Side-chain swaps in a minibinder against Hcp

A phenylalanine on a strand, just past a glycine-rich turn, is the landmark of this site on Hcp, the type VI secretion system tube protein from Thermomonas sp. Nearby lies a helix bearing small and greasy residues along with a lysine and an arginine. The binder is a 71-residue helical protein. All structures and binding outcomes here are computed estimates, and none has been measured.

Target sequence: MAGVDAFLKLDGIKGESTDKSHKDEIEILSFSWGCHSSTSIGQGGGGGVGKATFSDFTFQKKVDISSPKLALIAARGDHIRSAKISVRKAGGAAGQVDYQVYDLEKIYVTGVQISGGDGGVFYETLTLSPTKFKWEYKQQGDDGSLTGNMAVTVDRAANTAQ

Starting binder: SWVDEIKKFFLAMIRKAEKQAKKSPEIFEEMVEIIKKMMKELEEEFDDEELKKMLKDLRKELEELEKKAKQ

Predicted structure:
């Protein structure tokens, strides 16, 4: 399989997945997010404390039944209470496993852009801006089972107070 | 307005479907059915008169495009 085997679950919004473990979720072709730090090296009394900045989550997906509702939410400026991104890979003897999970909270839809069209398939770029998210990575053992768990929590509202 | 933004969303889909009308009438019809289904779902979930009026106008445009594709 090429690309990311990933699903996006949005509170109150159904997608079209027929996957046994992710039924009615939104199928994601790819997604990205990023973090960078601005650090002042060598300035006034040594290295400064940089602030981490996090980009929005950007998704490539086929247009599905969720798309007009997402466009409505974006246009009205409403927010989505919670969301989950599940990233899956082959688990060997254990079957397919979700080895990365993101839990997003208080999400604004900051972009819905229609693209593609050749071959009769609509595509869209979806951009989500959560106020807080948790990223869990589950380490995979030699037999494909999940053996460990690491997690990171990002809270944009508390970024400067912490 | 937010109704205008929803109109732009559906117009973008309609324009892409229209490009398929000459290439493949079958693909065009499939795309039109997707657009109609999305309009119906949105209208059923949201009770707003301006939205309903705008969707009614877009349905008329879709019907005209379907008529042209039969020619």

At the outset, the binder's first two helices meet the target: W2, I6, L42 and F46 lie along the target's helix, while M13, K16, M31 and I35 surround its phenylalanine, F122. Swaps are always in the binder. Each trial is built on and compared with the working design, the best one so far.

Trial 1. I27Y and I34R together are predicted to boost binding. In helix 2, I34 had no lasting contact with the target, whereas R34 forms a salt bridge with the target's E16 and a hydrogen bond to its V63 backbone. Y27 covers the target's G119 and G120, where isoleucine reached only G119. The arginine's polar links are an attractive explanation, but the swaps are not tested apart. Both enter the working design.

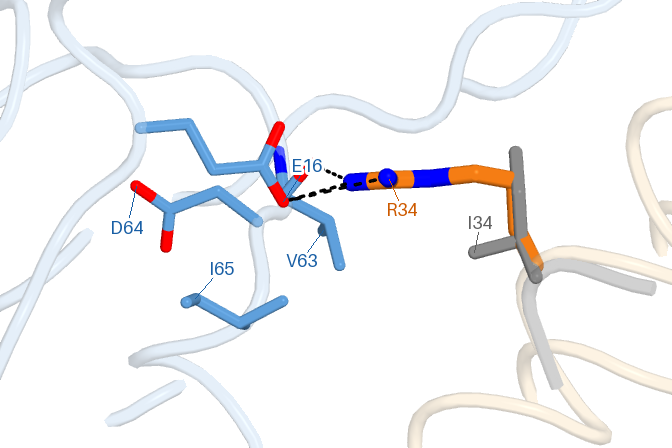
I34R beside the target's E16, V63, D64 and I65, with the old side chain gray, the new one orange and target residues blue. Only one of the repeated predictions is pictured each time, with dashes for its possible hydrogen bonds; the discussion ignores those that don't recur across predictions.

Trial 2. P25T leaves predicted affinity about the same. Neither proline nor threonine engages the target from this spot in helix 2, so there is little at the interface to change. The working design keeps P25.

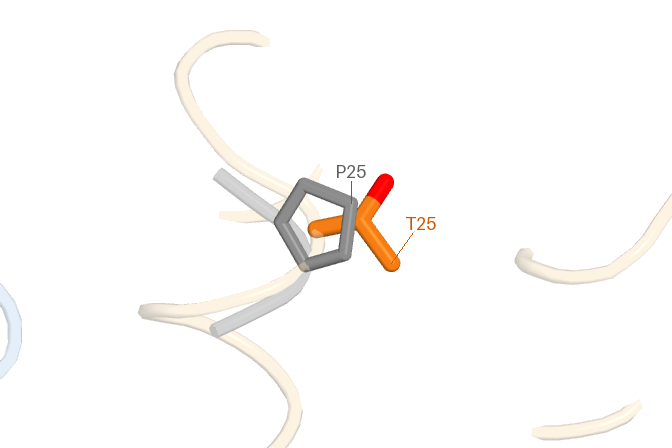
P25T, with no target residue near enough to be drawn.

Trial 3. With F9Y, predicted affinity increases. The ring, on helix 1, still rests against the target's A71, V112 and I114, though it leaves S67 and P68. Its new hydroxyl makes a hydrogen bond to the target's E124. Tyrosine probably suits this spot because it offers a greasy face to the nonpolar patch and a polar tip to the acid at its edge. Y9 is carried forward.

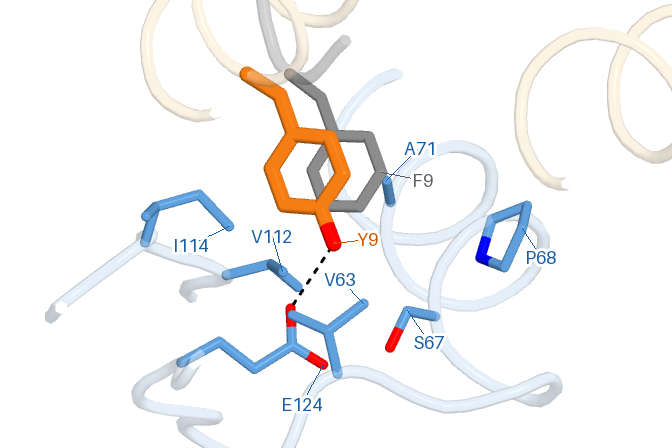
F9Y among the target's V63, S67, P68, A71, V112, I114 and E124.

Trial 4. Y27T with L42I makes the design less likely to bind, by the model. T27 retains the target's G119 but loses G120, and I42 meets the same P68 and L72 as leucine did. Both new side chains branch at the beta carbon, which helices tend to disfavor, so the cost may lie partly within helix 2. Neither swap can be blamed alone, and neither is kept.

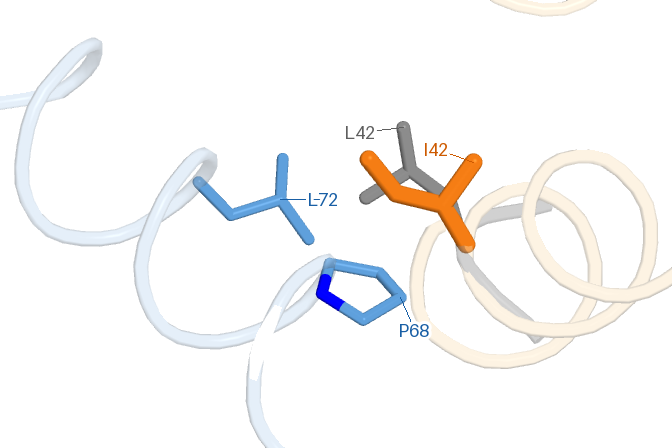
L42I next to the target's P68 and L72.

Trial 5. I6V has little effect on predicted binding. Isoleucine lies against the target's A71 and A75, and the shorter valine touches L72 instead. One nonpolar contact patch seems to serve about as well as the other on this helix. I6 stays.

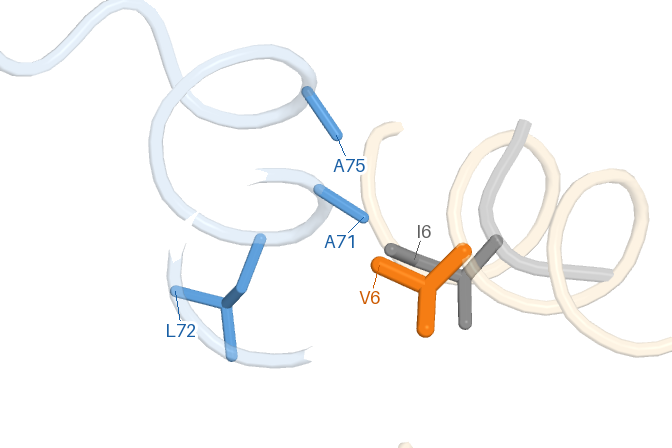
I6V facing the target's A71, L72 and A75.

Trial 6. A17L is predicted to diminish binding sharply. Alanine only grazes the target's F122, and leucine does no more, so the contacts at this position do not explain the drop. Elsewhere on helix 1, A12 loses the target's I114 and K16 loses G117. Perhaps the added bulk has no room and displaces the helix. The working design retains A17.

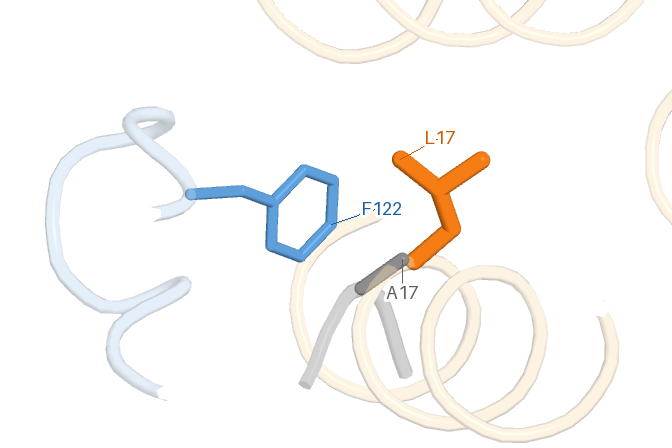
A17L near the target's F122.

Trial 7. With K16P and M38R, predicted affinity decreases steeply. The model cannot place this binder reliably, so only the old contacts offer clues. K16 lay across the target's I114, G116, G117 and F122, and M38 against V63, S67 and P68. Proline could break helix 1, and arginine could push a charge into a largely nonpolar patch. Either might suffice, and both are dropped.

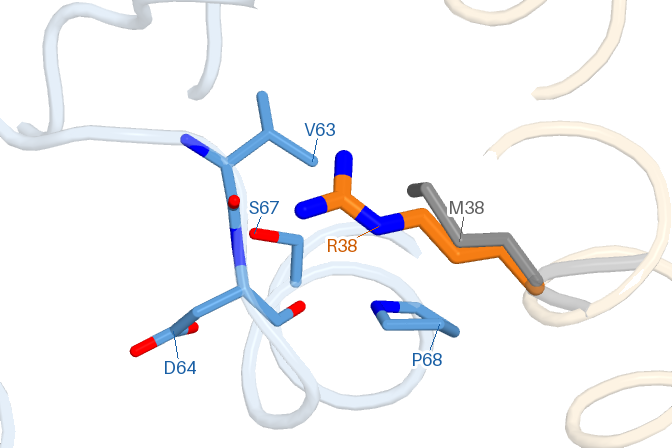
M38R with the target's V63, D64, S67 and P68, the variant overlaid on the earlier design's pose.

Trial 8. Combining A17F, K23A and E45I yields a design far less likely to bind, by the model, and no trustworthy complex emerges. E45I removes a salt bridge to the target's K69, and K23A removes a faint contact with D118. A17F again puts bulk beside the target's F122, which makes it a suspect in light of trial 6, though it is not isolated here. The working design is unchanged.

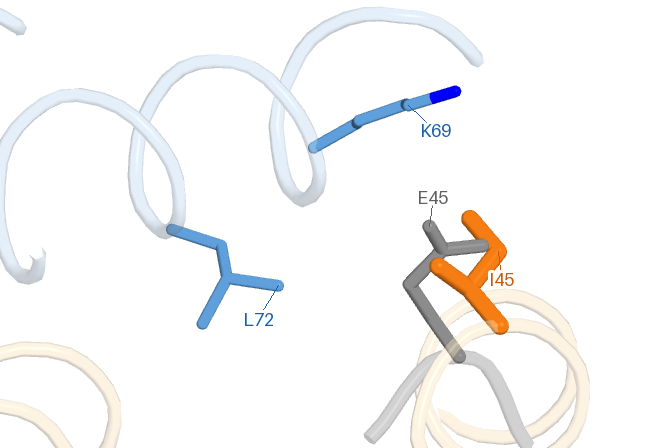
E45I alongside the target's K69 and L72.

Trial 9. M13L, K16L and Q20E, all in helix 1, are jointly predicted to boost binding. L13 preserves methionine's contacts with the target's I114 and F122. L16 covers G116 and F122, less than lysine did, but brings no charge to that nonpolar surface. E20 gives up glutamine's hydrogen bond to the target's D118. Leucines that favor a helix and suit an aromatic neighbor may outweigh these losses, although the credit cannot be divided. All three join the working design.

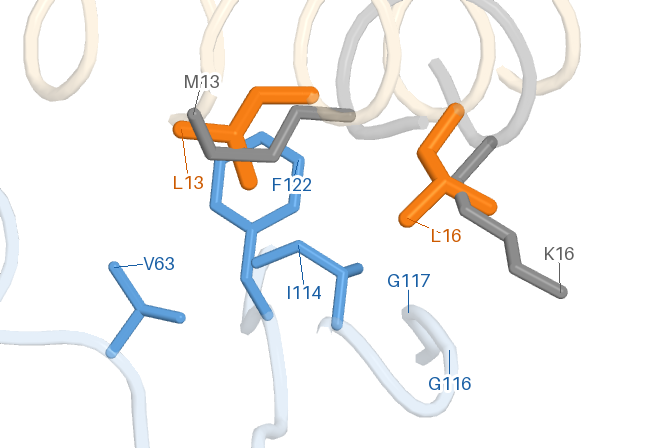
K16L and M13L against the target's V63, I114, G116, G117 and F122.

Trial 10. Predicted affinity increases with Y27G and L62V. G27 only brushes the target's G119 and G120, which tyrosine had covered, and position 62 in helix 3 stays clear of the target. The new contacts appear on helix 1: E20 now hydrogen-bonds to the backbone of G119 and G120, and K23 forms a salt bridge with the target's D118. Removing the ring may let the turn settle against these polar partners, in a way threonine might not allow, but a contribution from V62 cannot be excluded. Both swaps are kept.

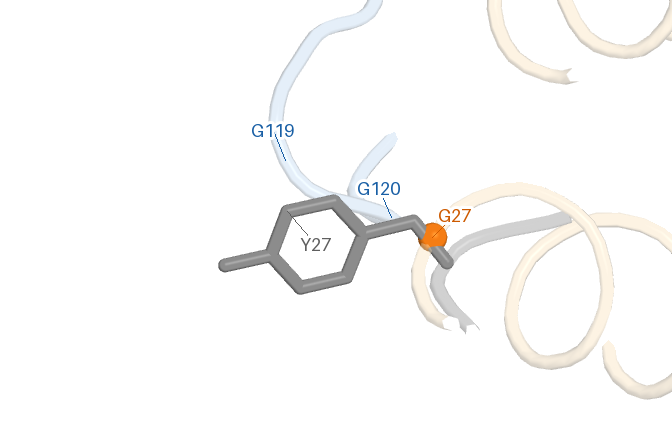
Y27G at the target's G119 and G120.

Trial 11. K37R, K68R and K70H make no appreciable difference to predicted binding. R37 leans on the target's I65 just as lysine did, presumably through the nonpolar stem they share. The binder's positions 68 and 70, in helix 3, make no lasting contact before or after. The lysines remain.

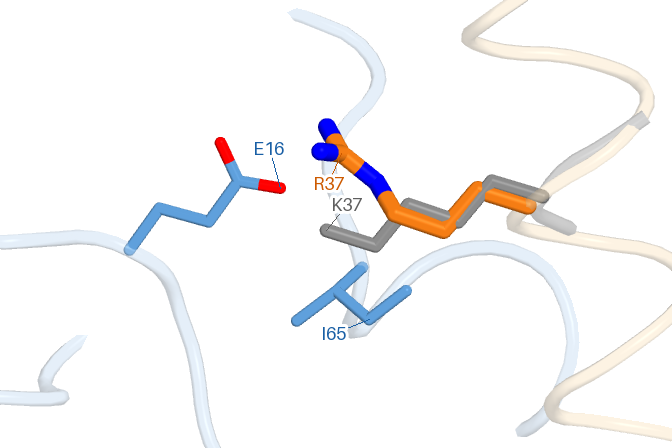
K37R near the target's E16 and I65.

Trial 12. E30K leaves the design about as likely to bind, by the model. Both side chains rest against the target's G120 from helix 2, and neither forms a salt bridge with the target, which may be why reversing the charge matters so little. E30 is retained.

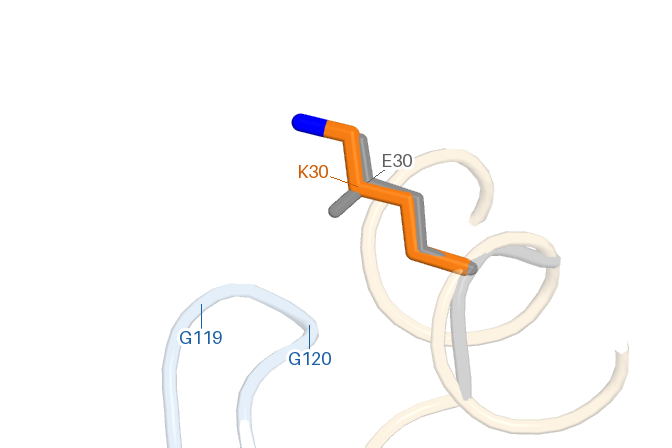
E30K beside the target's G119 and G120.

Trial 13. E5M, Y9F and I35Y together are predicted to diminish binding greatly, and the binder's placement becomes uncertain. Y9F deletes the hydroxyl that bonded to the target's E124, yet earlier designs docked with phenylalanine here, so that seems an incomplete explanation. I35Y puts a large ring where isoleucine met the target's F122 and may crowd it. E5 had only skimmed the target's A75. The cause stays unresolved, and none of the swaps is adopted.

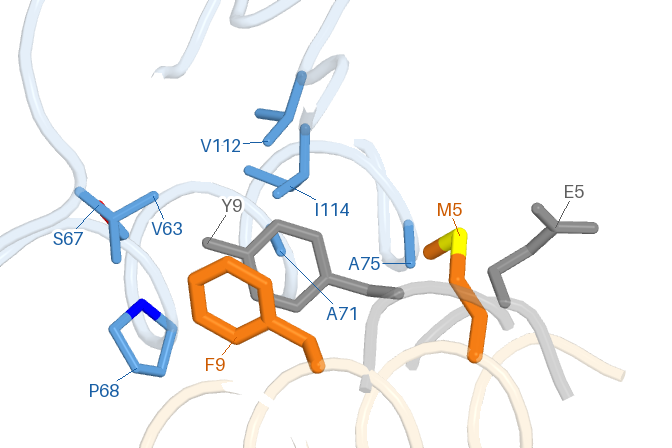
Y9F and E5M with the target's V63, S67, P68, A71, A75, V112 and I114.

Trial 14. With K8A and E45D, predicted affinity holds roughly steady. Position 8 has no firm contact with the target either way. The shorter D45 loses glutamate's salt bridge to the target's K69, suggesting that this pair contributes little, as is common for charges exposed to water. The working design keeps K8 and E45.

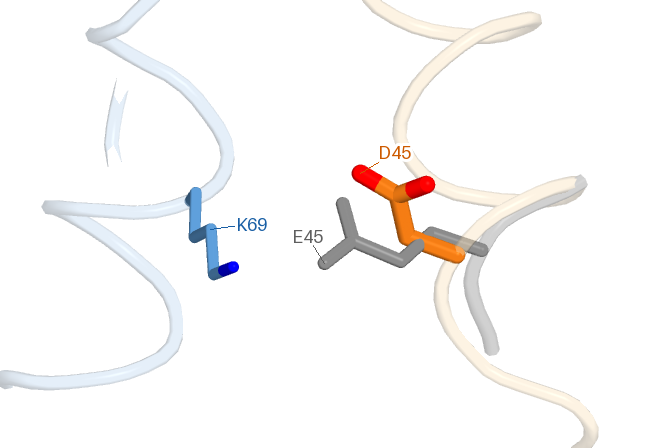
E45D near the target's K69.

Trial 15. K23Y, R34K and M38L leave predicted binding essentially level. Y23 forfeits the salt bridge to the target's D118, while K34 maintains arginine's bridge to E16 and its contact with F122. L38 stays on the target's P68 and trades V63 for I65. Preserving the charge at 34 and the greasy character at 38 appears adequate, though gains and losses could be canceling. None is carried forward.

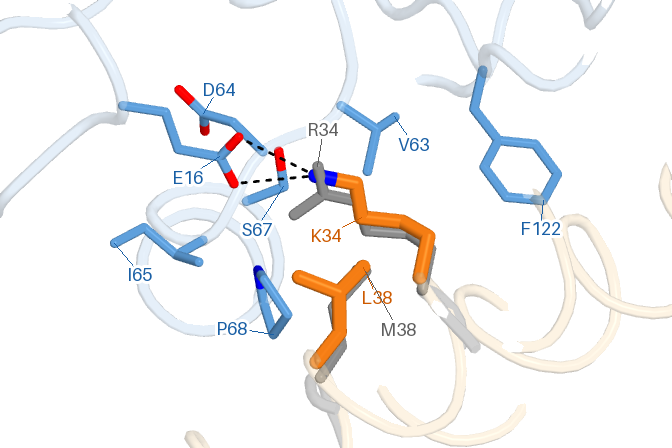
R34K and M38L among the target's E16, V63, D64, I65, S67, P68 and F122.

Trial 16. E5Q produces no real shift in predicted affinity. Glutamine sits more fully against the target's A75 than glutamate did, but an alanine offers little surface and no side-chain partner for an amide. E5 stays.

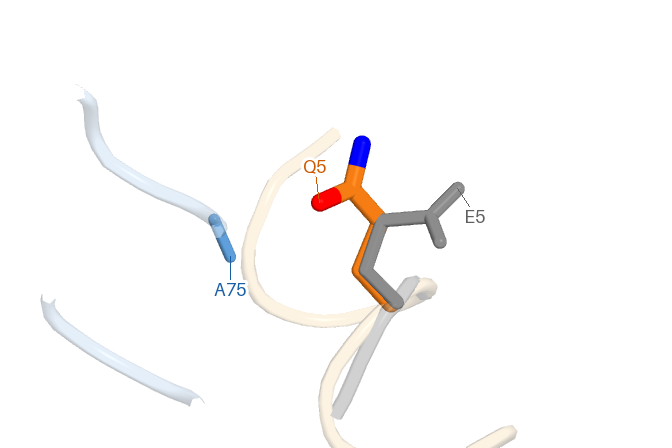
E5Q next to the target's A75.

Trial 17. After L16F and F46I, the design is no more or less likely to bind, by the model. F16 adds the target's I114 and G117 to leucine's contacts, and I46, in the loop after helix 2, reaches R76 as well as L72. Meanwhile the binder's I6 loses L72, and K37 and E41 lose I65, which may offset the additions. Neither swap is kept.

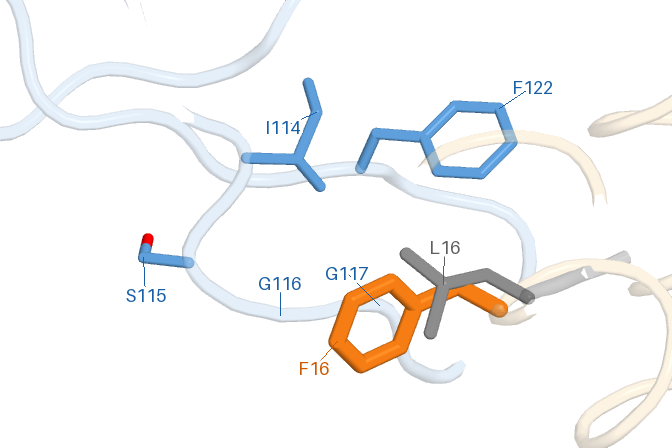
L16F over the target's I114, S115, G116, G117 and F122.

The best design overall is the one from trial 10. It differs from the start by F9Y, M13L, K16L, Q20E, I27G, I34R and L62V, has a confidently modelled interface, and is predicted to bind far better.

Final binder: SWVDEIKKYFLALIRLAEKEAKKSPEGFEEMVERIKKMMKELEEEFDDEELKKMLKDLRKEVEELEKKAKQ

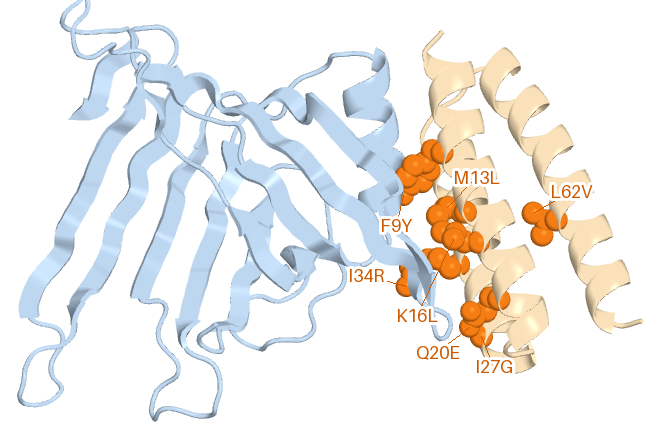
The whole final complex, with the target pale blue, the binder pale orange and the side chains that differ from the start as orange spheres.

For this target, the predictions favor a nonpolar core with well-placed polar groups at its edges. The binder's L13, L16, M31 and I35 enclose the target's F122, while W2, I6, M38, L42 and F46 cover the stretch from V63 to R76. Modest nonpolar substitutions appear tolerated at 6, 16, 38 and 46. The clearest single preference is for tyrosine at binder position 9, with its ring on the target's A71, V112 and I114 and its hydroxyl at E124.

Around the rim, the favored designs carry a positive side chain at 34 for the target's E16, and glutamate at 20 with glycine at 27 for the backbone of the glycine-rich turn, although these arrived alongside other swaps. Charges at binder positions 23, 30 and 45 seem less important.

The predictions argue most directly against bulk at binder position 17, where alanine is favored. Proline at 16, arginine at 38, tyrosine at 35 and the pairing of T27 with I42 also deserve caution, though each is implicated only as part of a combination.